The target was a globin domain-containing protein from Burkholderiales.

Target sequence: MSPEQIHLVRQSFAQVAPVAAQAGALFYAKLFARDPAIQGLFESSDMHMQARKLLDMIGNAVRLLDHPERLDPALRSLGQRHTGYGVQAAHYDTVGAALLETLSDALGGTFTPATREAWTAMYSHVARTMQAGATLPH

Starting minibinder sequence: MKREELERKWRDYDEVDRMYERAREESGGSDEDELLIERLVLKRGFLMIQILVQAIWVREEEEN

Modelled complex:
Amino acid sequence: MSPEQIHLVRQSFAQVAPVAAQAGALFYAKLFARDPAIQGLFESSDMHMQARKLLDMIGNAVRLLDHPERLDPALRSLGQRHTGYGVQAAHYDTVGAALLETLSDALGGTFTPATREAWTAMYSHVARTMQAGATLPH
Amino acid sequence: MKREELERKWRDYDEVDRMYERAREESGGSDEDELLIERLVLKRGFLMIQILVQAIWVREEEEN
């Protein structure tokens, strides 16, 4: 990511942070709207708590965008541990689309094409790093 | 096999969440404490992304 893209992500996330619980709940609502059948797999979950925890992670990742020595080891460790049988890039794309739609709704007009591209780059890095670990040889 | 991996990811998520809570309770504010908390928050959140992705795949397989 370029320094300009990092700035755009940080600036836009600062506008989401005051409404983080609502943004997180919206993310899960959009994800389940895209795939209603999976909502039952999360029926026993406290989705308000999960939404807060997800936004805490995003905030930390946003703070660490210019510190790959701290961000990337966490991502690689998880990828190496999980084998993700049958999981493909398209599955990660579904989750990413829900995130981008959430940001679009939460930010409105301040979610410019450049800001969308910056968030897409961030999510693509996260997704690729986790997928790369899952495909590592024995 | 498919649901077993999803269940394993949920157990890993809960374990990381417990480690986070303990790290928060025991933190004295040192740089080492802050780095541990930071890593656990990232790990917990990234595990949730993996859970969501795995759940989408499991659902697809069960419908076909």
């Amino acid at each position: 990511m370029s320094p300009e893209q990092i700035h755009l992500v940080r600036q836009s996330f600062a506008q989401v942070a005051p409404v983080a619980a609502q943004a997180g709940a919206l993310f899960y609502a959009k994800l389940f709207a895209r795939d209603p059948a999976i909502q039952g797999l999360f029926e026993s979950s406290d989705m308000h708590m999960q939404a807060r925890k997800l936004l805490d992670m995003i905030g930390n990742a946003v703070r660490l965008l210019d510190h790959p020595e701290r961000l990337d080891p966490a991502l690689r460790s998880l990828g190496q541990r999980h084998t993700g049988y049958g999981v493909q890039a398209a599955h990660y794309d579904t989750v990413g689309a829900a995130l981008l739609e959430t940001l679009s709704d939460a930010l409105g007009g301040t979610f410019t094409p450049a800001t969308r591209e910056a968030w897409t780059a961030m999510y693509s890095h996260v997704a690729r790093t986790m997928q790369a670990g899952a495909t590592l040889p024995h | 096999m498919k649901r077993e991996e999803l269940e394993r990811k949920w157990r890993d998520y809960d374990e990381v969440d417990r480690m986070y809570e303990r790290a928060r309770e025991e933190s004295g504010g040192s740089d080492e404490d802050e780095l541990l908390i930071e890593r656990l928050v990232l790990k917990r959140g990234f595990l949730m992304i993996q859970i969501l992705v795995q759940a989408i795949w499991v659902r697809e397989e069960e419908e076909n």

All structures and binding outcomes described here were computed, and none was measured in an experiment.

The first round changed the binder from Y to V at position 13 and from F to V at position 46. Y13 had hydrogen-bonded to target Q50, while F46, in the second helix, had nestled among target M57, L71, L75, L78 and V126. The predicted outcome was a loss of binding, so the starting design remained the current lead. V13 made no lasting contact, and V46 reached only target L78 and M130. Valine was probably too short at one or both sites.

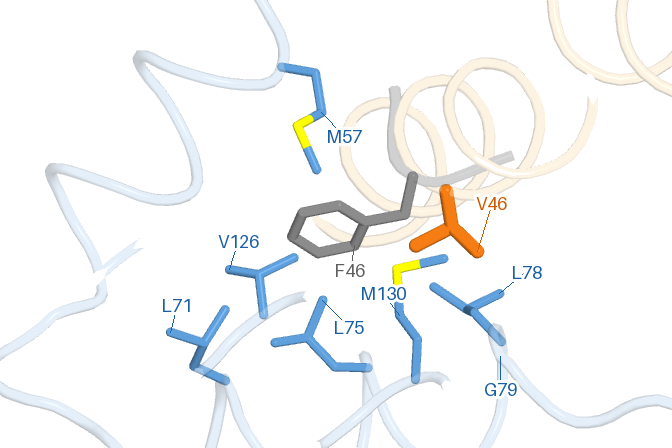
F to V at position 46 near target M57, L75, L78 and M130, with the old side chain gray, the new one orange and target residues blue. Throughout, dashed lines are the polar contacts of just the one model drawn; the text goes by what most predictions agree on, which may be fewer bonds.

Round 2 substituted K to L at position 9 and W to A at position 57. K9 had hydrogen-bonded to target H82, and W57 had lain against target Y85, G86, V87 and H91. According to the model, the pair probably left recognition of the target intact, and it was not adopted. L9 still touched target H82, A57 kept only target V87, and binder D12 gained a hydrogen bond to H82. The large tryptophan ring appeared dispensable.

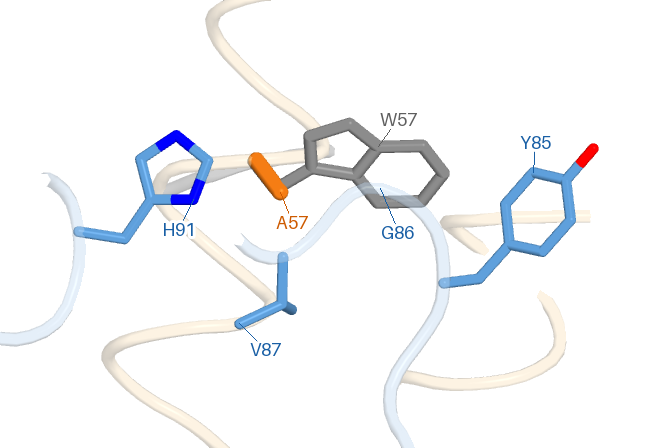
W to A at position 57, beside target Y85, G86, V87 and H91.

Round 3 paired W to A at position 57 with W to V at position 10, where the first helix had rested on target F42. Modelled binding rose, and this design became the current lead. V10 had no steady partner and A57 touched only target V87, but binder K2 gained target Y85 and G86, and binder V53 gained target V95. Removing bulk may have let the binder settle differently, though neither substitution could be credited alone.

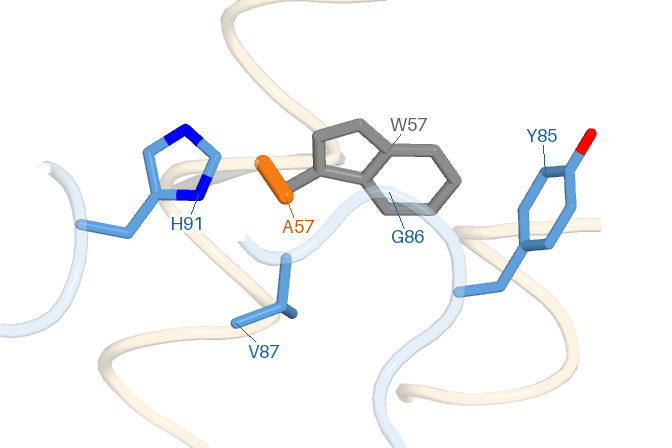
W to A at position 57, with target Y85, V87 and H91 nearby.

Round 4 introduced Y to H at position 20 and M to D at position 48. Y20 had made no lasting contact, whereas M48 had leaned on target F42. Predicted affinity fell below that of the current lead. H20 also lacked a partner, and D48 exchanged the contact with F42 for a hydrogen bond to target Y28. In this setting, that bond may not have repaid the cost of drawing a charged group out of water.

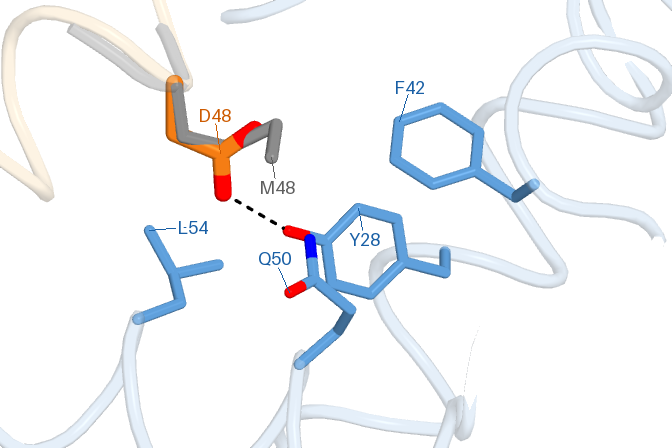
M to D at position 48, among target Y28, F42, Q50 and L54.

In round 5 the substitutions were E to Y at position 5 and F to W at position 46. E5 had grazed the target loop from H82 to Y85, and F46 had occupied its hydrophobic pocket. The prediction was that binding went sharply down. Y5 hydrogen-bonded to the backbone of target T83 and lay against G84 and Y85. W46 gained target M130 but lost L71, while binder I49 lost target M57 and M130. The larger ring may have disturbed its neighbor, although Y5 could have shared the blame.

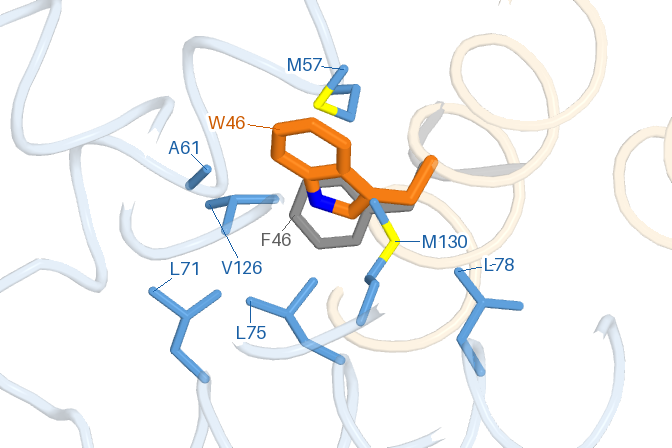
F to W at position 46, among target M57, L71, L75, L78, V126 and M130.

Round 6 changed E to Q at position 38 and R to K at position 59. E38 had formed salt bridges with target R63 and R70 and touched L64; R59 had bridged to target D35 and touched A37. The computed result was a loss of binding. Q38 only brushed target N60 and R70, while K59 kept its salt bridge but lost A37. Removing the negative charge beside the target's arginines was the likelier cause.

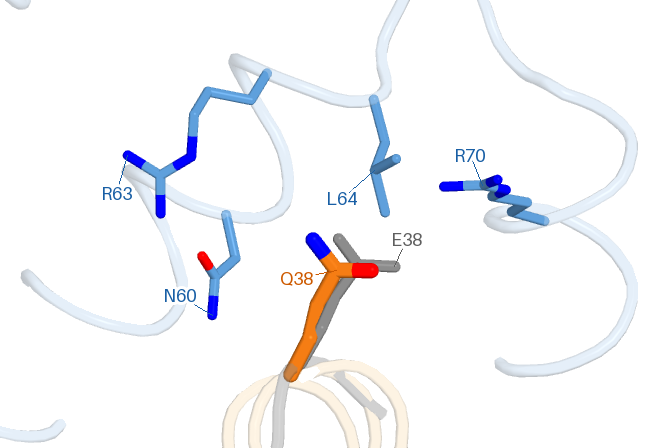
E to Q at position 38, near target N60, R63, L64 and R70.

Round 7 made a single substitution, L to D at position 52. The leucine had been enclosed by target F27, Y28, L31 and F42. By the model's account, this probably impaired recognition severely. The binder could no longer be placed reliably on the target, so no new contacts could be described. A carboxylate was presumably very costly to bury among these aromatic and aliphatic side chains.

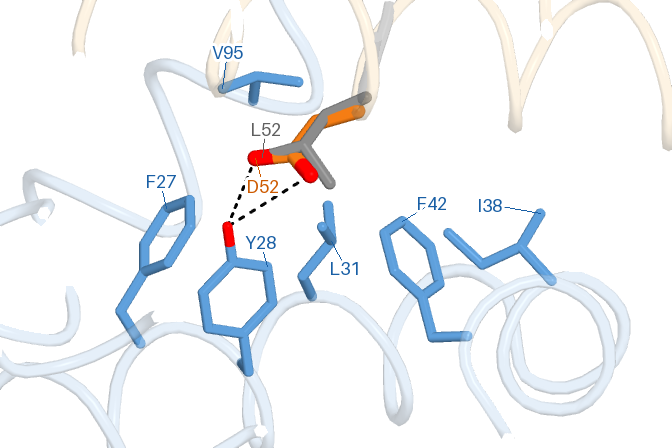
L to D at position 52, with target F27, Y28, L31 and F42.

Round 8 combined K to L at position 2 with L to Y at position 42. K2 had touched target Y85 and G86, and binder L42 had fitted against target N60, A61 and L71. Predicted binding dropped steeply, and no dependable bound arrangement emerged. Tyrosine may have been too bulky to lie so close to the target helix, but its effect was not separated from that of L2.

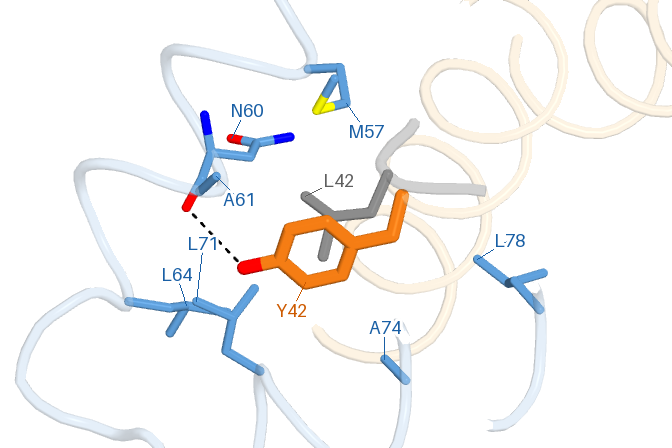
L to Y at position 42, with target N60, A61, L71 and A74.

Round 9 brought E to D at position 38 and G to M at position 45. E38 had paired with target R63 and R70, and G45 had only skimmed target M57. Modelled affinity diminished relative to the current lead. D38 preserved the salt bridges, while M45 reached target I58, A61 and V126. The binder shifted, and its V41 lost target D56 and M57. This suggested that glycine had allowed a close approach that methionine obstructed.

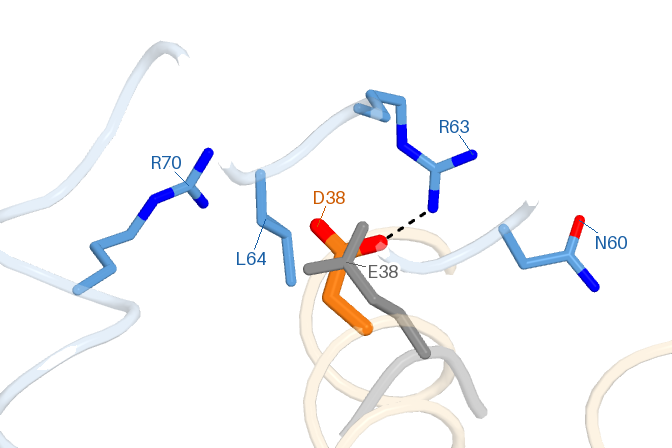
E to D at position 38, beside target R63, L64 and R70.

Round 10 substituted D to N at position 17 and I to E at position 49. D17 had formed a salt bridge with target K53, and I49 had sat against target M57, Y92 and M130. The outcome was a large predicted loss of binding, with no trustworthy structure for the complex. Placing a charge in a hydrophobic patch was a plausible cause, perhaps compounded by neutralizing position 17.

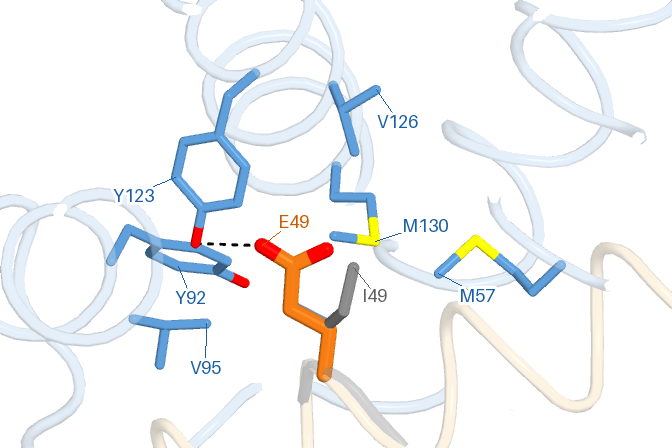
I to E at position 49, with target M57, Y92, V95 and M130.

Round 11 changed only I to F at position 56, which had contacted target I38, H91 and T94. The model indicated that this probably impaired recognition. F56 kept target I38 and T94, lost H91 and reached L31, R34 and V95, while binder M48 traded target F42 for L54. The ring touched more of the target, but perhaps at the expense of the surrounding fit.

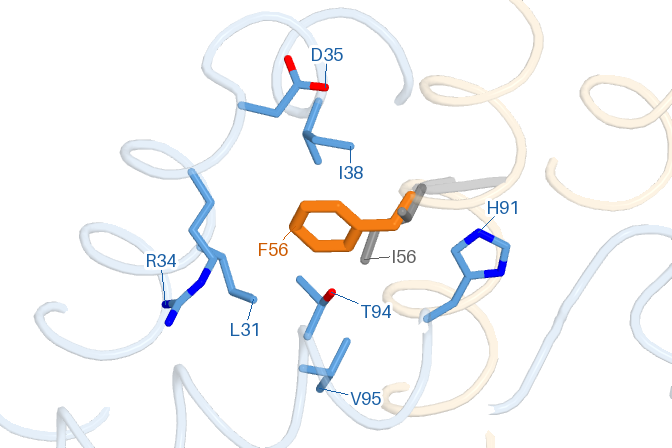
I to F at position 56, among target L31, R34, I38, H91 and T94.

Round 12 tested M to D at position 48 by itself, again replacing the methionine that had leaned on target F42. Computed binding dropped far. D48 hydrogen-bonded to target Y28, while binder K2 lost target G86 and binder V53 lost target V95. The aspartate alone was therefore unfavorable in this background, probably because its charge was poorly compensated. The contacts did not explain why the loss in round 4 had been milder.

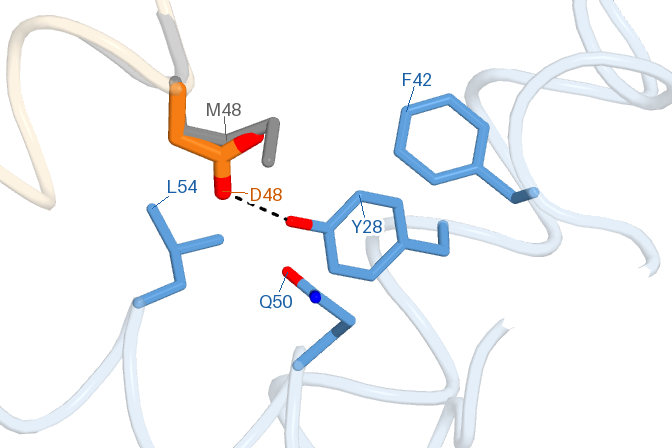
M to D at position 48, near target Y28, F42, Q50 and L54.

Round 13 combined M to D at position 48 with V to W at position 10, restoring the starting residue there. M48 had touched target F42, and V10 had lacked a steady partner. Predicted affinity improved, and the design became the current lead. W10 lay across target F42, E43 and S44. D48 now hydrogen-bonded to both Y28 and Q50 of the target and fitted against F42 and L54, while binder I51 and A55 gained target F42 and L41, respectively. Tryptophan may have held this target loop so that the aspartate could satisfy its polar atoms. V to W was never tried alone, so its share was uncertain, but the fate of a design carrying D48 evidently depended on a residue in the other helix.

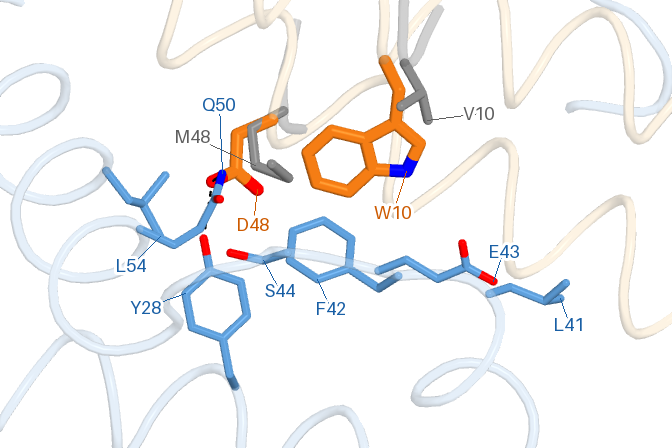
M to D at position 48 and V to W at position 10, with target Y28, F42, E43, S44 and Q50.

Round 14 changed R to H at position 39, where the arginine had made no lasting contact. The model's verdict was that binding went up, and H39 joined the current lead. The histidine rested on target A74, and binder L35 gained target R70, although binder V41 lost target N60. A compact, largely neutral ring probably suited this surface better than a long, positively charged chain.

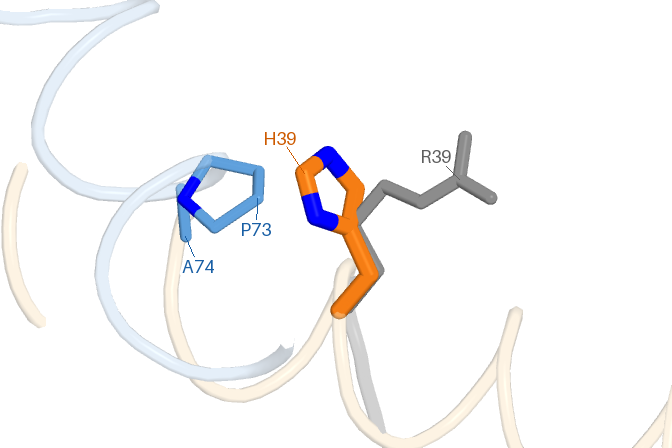
R to H at position 39, beside target P73 and A74.

Round 15 introduced R to L at position 3 and V to N at position 41. R3 had grazed target L41, and binder V41 had lain against target D56 and M57. The computed outcome was a large loss of binding. L3 found no steady partner, and N41 gave up the valine's contacts for a hydrogen bond to target N60. Binder W10 also lost target E43 and S44. The new polar bond seemed a poor replacement for nonpolar packing, though L3 may have contributed.

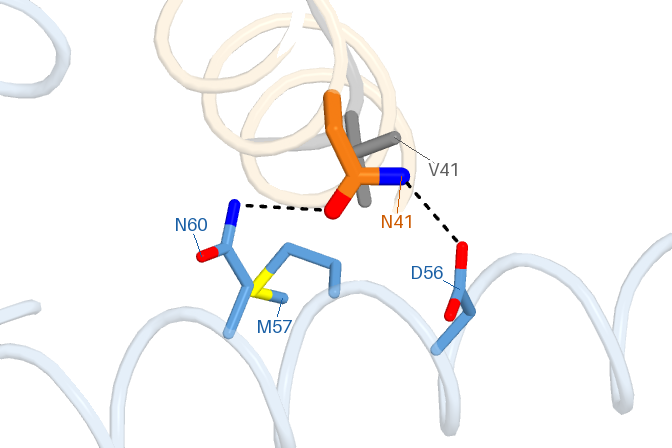
V to N at position 41, near target D56, M57 and N60.

Round 16 substituted F to L at position 46 and L to N at position 52. F46 had spanned target M57, L71, A74, L75, L78, V126 and M130, and L52 had met target F27, Y28, L31 and F42. In the model, the pair probably impaired recognition greatly. L46 retained only target L75, L78 and M130, and N52 only L31. Both hydrophobic pockets appeared underfilled, and one now held a polar amide.

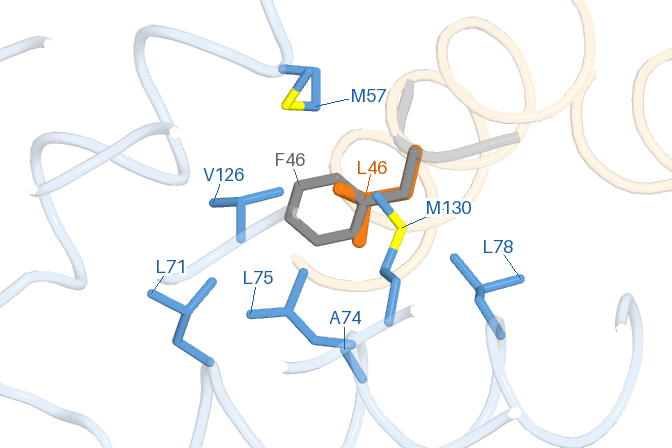
F to L at position 46, among target M57, L71, L75, L78 and M130.

Round 17 changed V to I at position 58, which had touched target L41. Predicted binding held steady, and the current lead was kept. I58 touched the same residue, with modest exchanges of contacts nearby, suggesting that the extra carbon was tolerated without benefit.

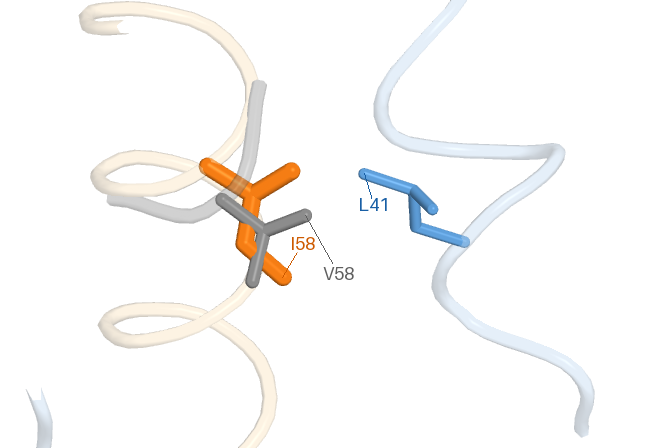
V to I at position 58, beside target L41.

The best design overall was that of round 14, which was predicted to bind far better than the start, with a confidently modelled interface. It carried R to H at position 39, M to D at position 48 and W to A at position 57; position 10 had returned to tryptophan.

Final sequence: MKREELERKWRDYDEVDRMYERAREESGGSDEDELLIEHLVLKRGFLDIQILVQAIAVREEEEN

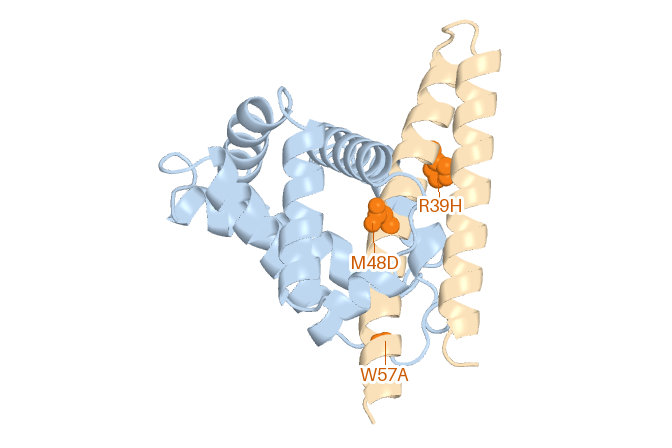
The final complex, with the target pale blue, the binder pale orange and side chains that differ from the start shown as orange spheres.

The predictions favored a binder whose second helix presented closely fitted hydrophobic side chains: F46 in the pocket around target L75, L78 and V126, L52 among target F27, Y28, L31 and F42, and I56 against target I38, H91 and T94. Binder V41, L42 and I49 extended this face, with glycine leaving room at position 45. The evidence was most direct for positions 52 and 56, since the others were changed only in pairs.

Around this core, the predictions favored an acidic residue at position 38 facing target R63 and R70, histidine at 39 against target A74, and aspartate at 48 bonding to target Y28 and Q50, the last only when accompanied by binder W10. Alanine sufficed at position 57. They argued against charged or polar side chains at positions 41, 49 and 52, extra bulk at 42, 45 and 56, and either shrinking or enlarging the phenylalanine at 46.